# Changing a minibinder against a DUF3906 domain-containing protein

The target is a DUF3906 domain-containing protein from Caldalkalibacillus.

Target sequence: MKMSADFYLYRLELTVNGQPVEVVVAARSHEQAFAIAEVEVEKSCLQLPQIEEMAIVEKKRIGRGSGFVVTGRL

Starting binder sequence: MPIEFELVDYDVKEDEMYVSLFARAPGSRRIRRINFRLSLENGFLRLKMKATSREIRGAMPYLKEIARRDASVLREYL

Predicted complex (target, then binder):
């Protein structure tokens, strides 16, 4: 079975309890990225959150290092 | 105890999929209807729903199976 050994840095845009939230995760696939993002959102909330949207909007191979600008204009 | 799901309906387009499930949490008398929309935008997967993380996690196997069976484009992303 062929599996990707690569980790990617994914930037996701979510809507959680009606509010926009950005999450950056390291994962091997889209599915894993979503799973990690929902866990991290759950951990960040005092009460179990309602998730209304999850979208991957950027993806970068990590390699020796990668990153995103998360907020602000440049 | 896992959340119990029942498939209500689904519809598959070229790069998008709609799935409706009934969900019942263990110990609950209430049945919730949860609607998922999956689409591909700029080569990336987007999911729309109104659900908790536990519900999304529990529903994912059903979404994957529908995609595997009937969604030739989306199944490459699940």

Every structure here is predicted, and all judgments about binding come from those predictions rather than from measurements.

## Design 1: A51V

Binder loop residue A51 hydrogen bonds through its backbone to target Q50 and I51. With valine there, the design ranks worse than the start. No reliable complex emerges, but a branched side chain may hinder the loop shape those bonds require.

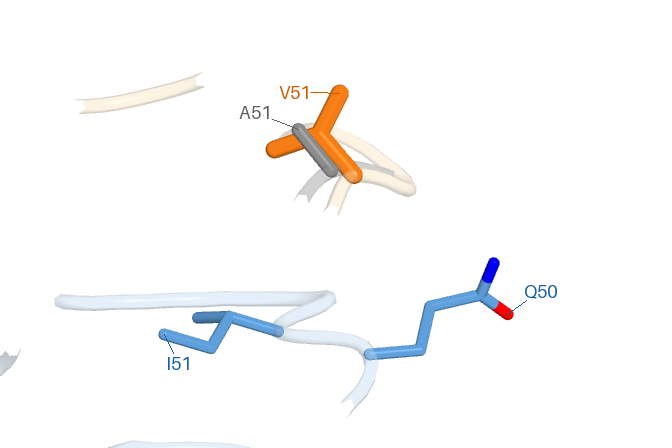
A51V beside target Q50 and I51, with the old side chain gray, the new one orange and target residues blue. In every panel, a dashed line is a polar contact in that particular model; the description keeps to bonds found in a majority of the models.

## Design 2: R46L

R46, on binder strand 4, rests against target E53 and A55 and forms a salt bridge with E53. Leucine is computed to be strongly unfavorable relative to the start. The binder's placement is uncertain; losing the charge that pairs with E53 is a likely cause.

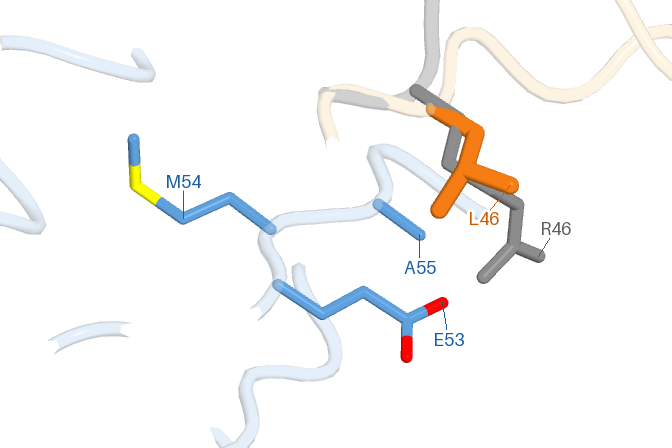
R46L near target E53, M54 and A55.

## Design 3: R46Y/T52S

This design replaces the same arginine along with binder loop residue T52, which touches target L48. It ranks far worse than the start, without a dependable binding mode. Tyrosine cannot supply the salt bridge and serine lacks threonine's methyl group, so either change could contribute.

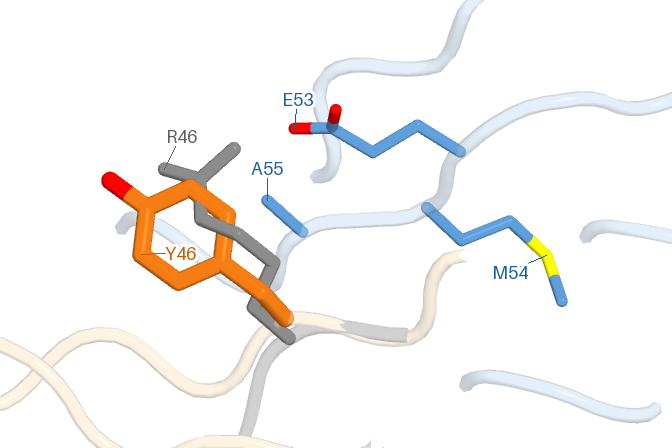
R46Y near target E53, M54 and A55.

## Design 4: L45K

On strand 4, binder L45 lies against target F34 and shares a backbone hydrogen bond with target I56. Lysine ranks far below the start. The prediction gives no trustworthy contacts, though a charge probably fits poorly against that aromatic surface.

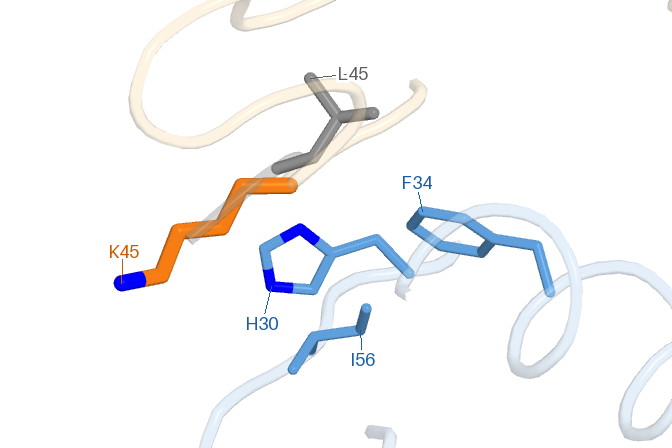
L45K with target H30, F34 and I56.

## Design 5: F44R/K50R

Binder F44, on strand 4, contacts target H30 and the stretch from I56 to K59, while loop residue K50 touches target Q50. The two arginines are computed to be highly unfavorable against the start, leaving the complex unresolved. Losing the ring's broad packing is plausible as a cause, but neither change is isolated.

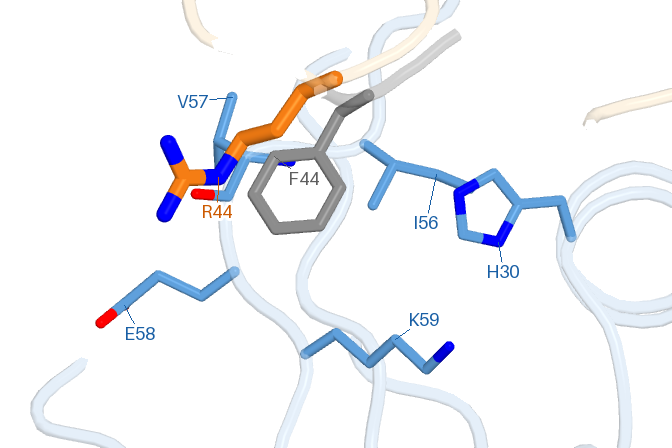
F44R among target H30, I56, V57, E58 and K59.

## Design 6: R57Y

R57, on binder helix 1, forms a salt bridge with target E42. The tyrosine design ranks much worse than the start and cannot be placed reliably. This acidic part of the target helix probably prefers a positive partner.

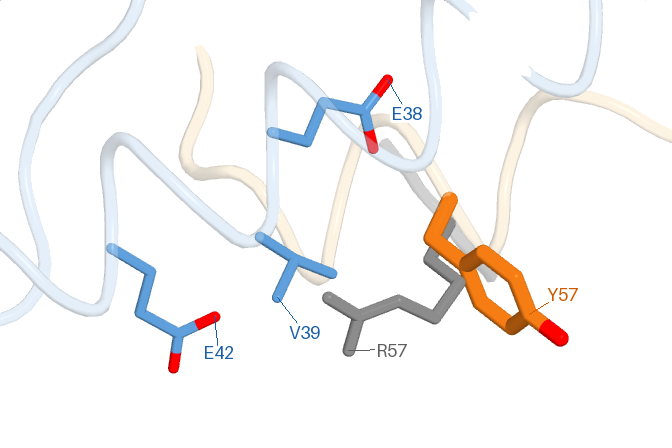
R57Y facing target E38, V39 and E42.

## Design 7: R46K

Lysine replaces the binder arginine that meets target E53 and A55. The design ranks worse than the start, though it falls less than R46L. K46 retains both contacts and the salt bridge, so the contacts alone don't explain the drop. Arginine's longer reach and flat charged group may give better geometry.

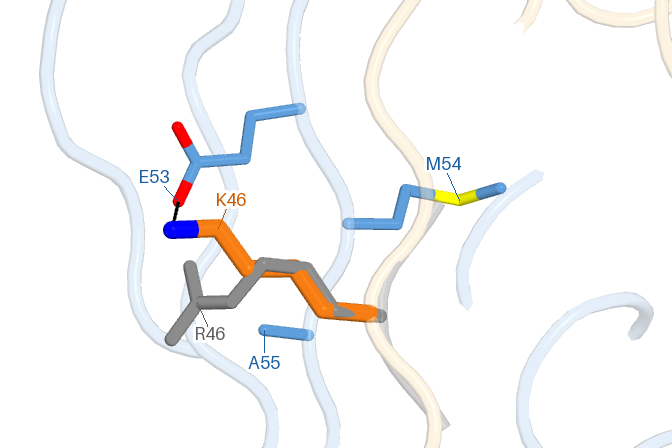
R46K beside target E53, M54 and A55.

## Design 8: F44N

Here binder F44 alone changes, giving up the ring that touches target H30 and I56 through K59. Asparagine is computed to be very unfavorable compared with the start. No convincing arrangement results, perhaps because a small polar amide cannot cover that patch.

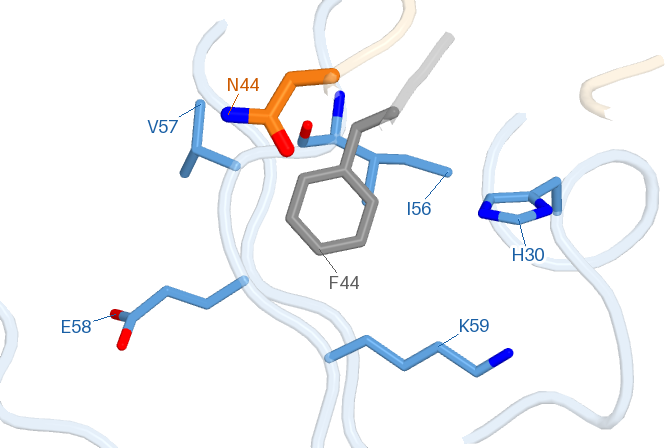
F44N with target H30 and I56 through K59.

## Design 9: L45T

Threonine replaces the binder leucine next to target F34 and I56, and the design ranks worse than the start. T45 keeps the F34 contact and the backbone bond to I56, and adds a hydrogen bond to target H30. That bond apparently does not make up for a smaller nonpolar surface.

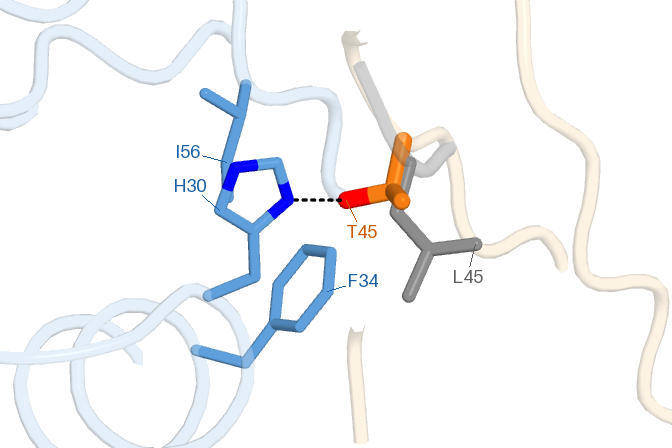
L45T beside target H30, F34 and I56.

## Design 10: L45E

The same binder leucine, resting on target F34, now becomes glutamate. This ranks far worse than the start, with no credible docking. Both charges fare worse than threonine here, which suggests the site wants a hydrophobic side chain.

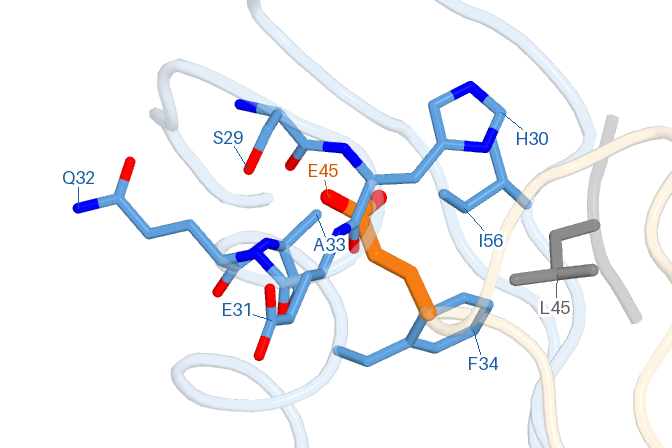
L45E overlaid on the earlier design's pose, with target S29 through F34 and I56.

## Design 11: F44L/R46E

These changes affect binder F44, against target H30 and I56 through K59, and binder R46, paired with target E53. Together they are computed to be strongly unfavorable relative to the start, and the interface becomes uncertain. E46 may repel E53 while leucine covers less surface, but their shares cannot be separated.

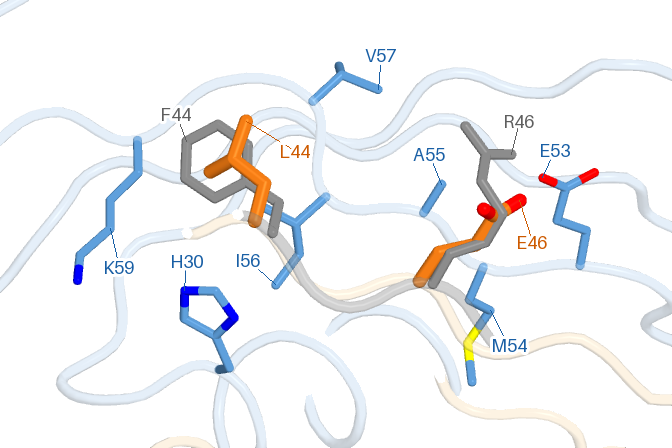
F44L/R46E with target H30, E53 through V57, and K59.

## Design 12: K48Y

Binder K48, on strand 4, lies against target E53. Tyrosine ranks worse than the start. Y48 still touches E53, so the contacts offer no clear explanation, although a positive charge near that glutamate may help even without a salt bridge.

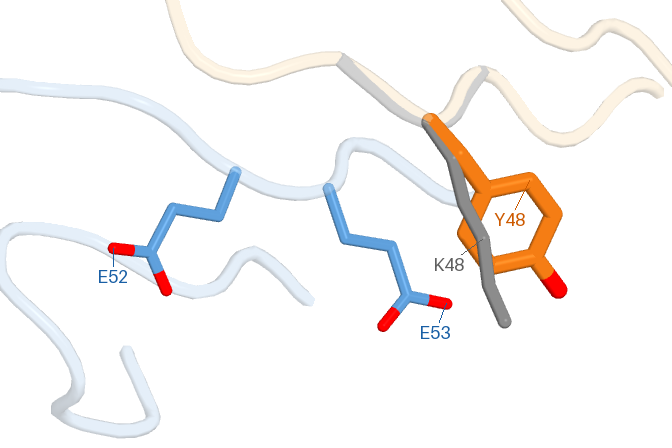
K48Y near target E52 and E53.

## Design 13: K50S/R57S

Serines replace binder K50, which touches target Q50, and binder R57, which pairs with target E42. The design ranks far below the start and has no well-defined placement. Losing the salt bridge would fit the R57Y result, but K50S may also matter.

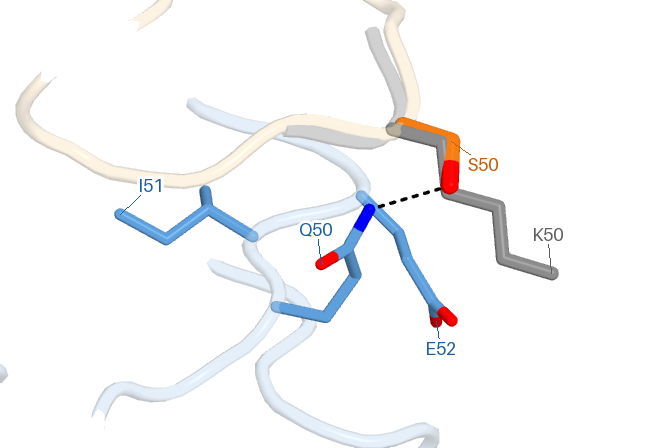
K50S beside target Q50, I51 and E52.

## Design 14: F22L

F22 sits on binder strand 2 and has no consistent contact with the target. Leucine is computed to be favorable over the start, making this the best design so far, and F22L is carried forward. L22 makes no consistent contact either, so the contacts don't explain the gain; packing within the binder is one possibility.

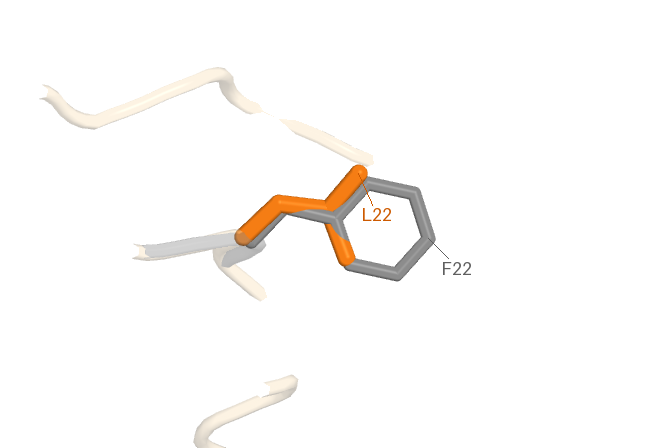
F22L, with no target residue close enough to draw.

## Design 15: S53T

In the F22L design, binder S53 on helix 1 touches and hydrogen bonds to target E42. Threonine ranks better than that design and is kept. T53 nestles against target E38, P49 and I51 and makes a backbone hydrogen bond with P49, while binder R54 gains contact with target L48. The added methyl group may fill space between the target's helix and loop.

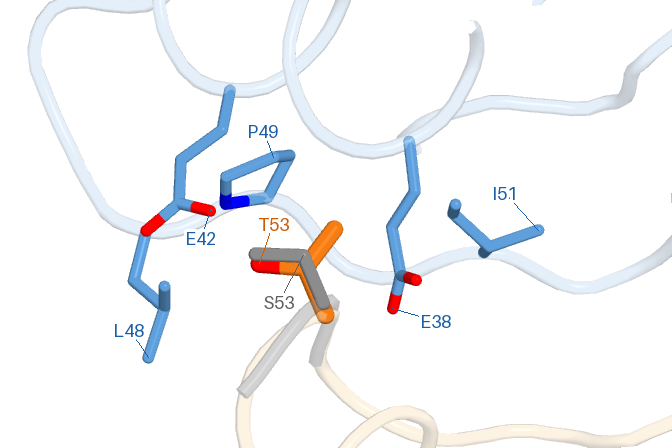
S53T among target E38, E42, L48, P49 and I51.

## Design 16: F44L/L47F

Binder F44 spans target H30 and I56 through K59, while L47, also on strand 4, touches target F34 and bonds to the M54 backbone. Swapping them ranks worse than F22L/S53T.

L44 reaches only target I56 and V57, whereas F47 keeps the old contacts and adds packing against M54. Binder L45 also gains contact with target H30, and binder Y77 a backbone bond to target E31. Reduced coverage at 44 may outweigh these additions, though F47 could carry its own cost.

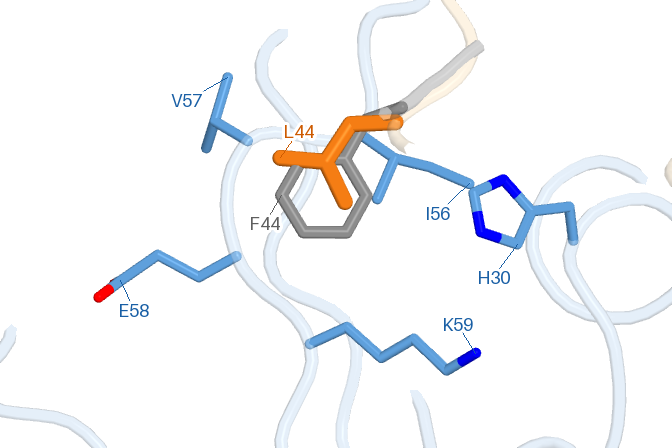
F44L with target H30 and I56 through K59.

## Design 17: T53N

Asparagine replaces binder T53, which sits against target E38, P49 and I51. It is computed to be very unfavorable compared with the best design so far, F22L/S53T.

N53 touches E38 and hydrogen bonds to target E42, but loses P49 and I51. Binder R54 also leaves target L48, and binder R57 loses its E42 salt bridge, although binder L78 gains a backbone bond to target M1. The longer polar side chain probably unsettles this end of helix 1.

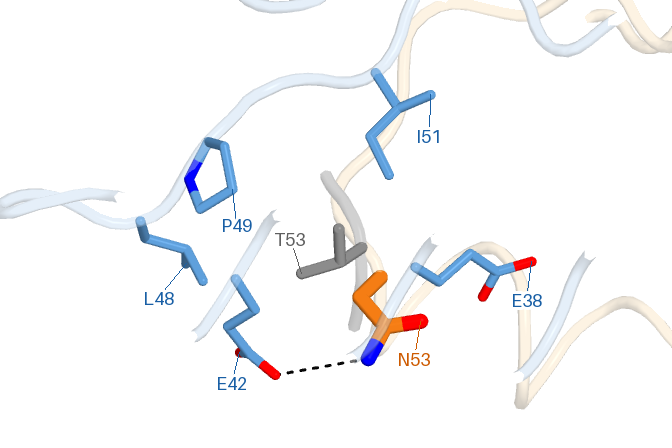
T53N among target E38, E42, L48, P49 and I51.

## Design 18: M1G/V19A

Neither binder M1, at the N-terminus, nor V19, on strand 2, contacts the target consistently. The pair of changes ranks better than F22L/S53T and is kept. G1 and A19 likewise make no lasting contact, while binder L45 now touches target H30. An indirect adjustment of the fold is possible, but neither change can be credited alone.

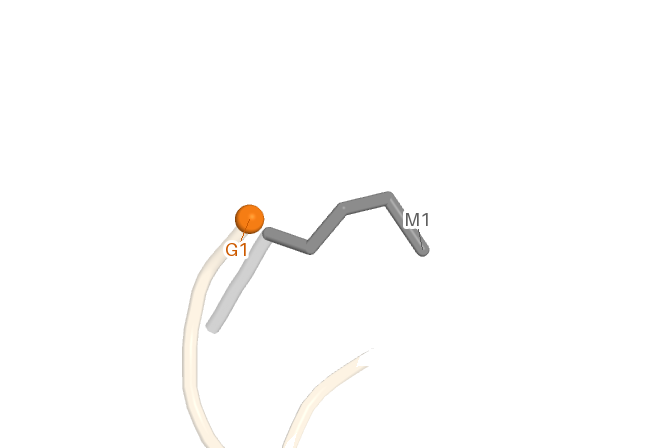
M1G, with no target residue near enough to show.

## The resulting design and what this target wants

The best design overall is M1G/V19A/F22L/S53T, which ranks far better than the start and has a confidently predicted interface.

Final sequence: GPIEFELVDYDVKEDEMYASLLARAPGSRRIRRINFRLSLENGFLRLKMKATTREIRGAMPYLKEIARRDASVLREYL

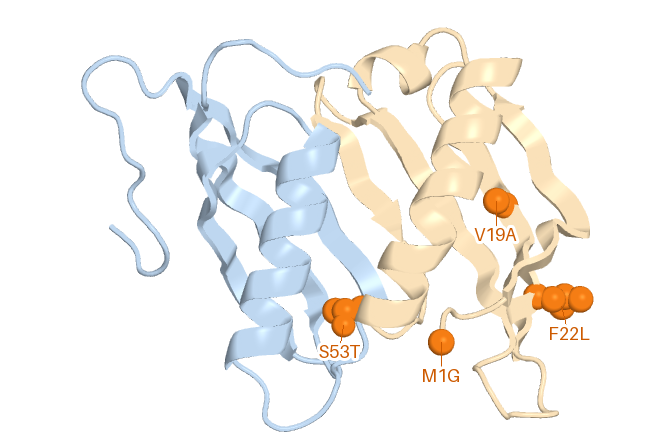
The final complex, with the target pale blue, the binder pale orange and side chains that differ from the start as orange spheres.

The predictions favor a binder strand and loop that pair with the target's backbone, through binder L45, L47, M49 and A51 opposite target I56, M54, E52 and I51. Along that stretch they prefer phenylalanine at 44, hydrophobic leucine at 45 against target F34, and small alanine at 51. Near target E53 they favor positive side chains, with arginine at 46 and lysine at 48.

On binder helix 1, the predictions favor compact threonine at 53, between target E38, P49 and I51, and arginine at 57 opposite target E42. Smaller residues away from the interface, L22 and the G1/A19 pair, also rank better, for reasons that remain unclear.

The changes computed to be worth avoiding are polar or charged residues at binder 44 and 45, loss of positive charge at 46, 48 or 57, valine at 51 and asparagine at 53.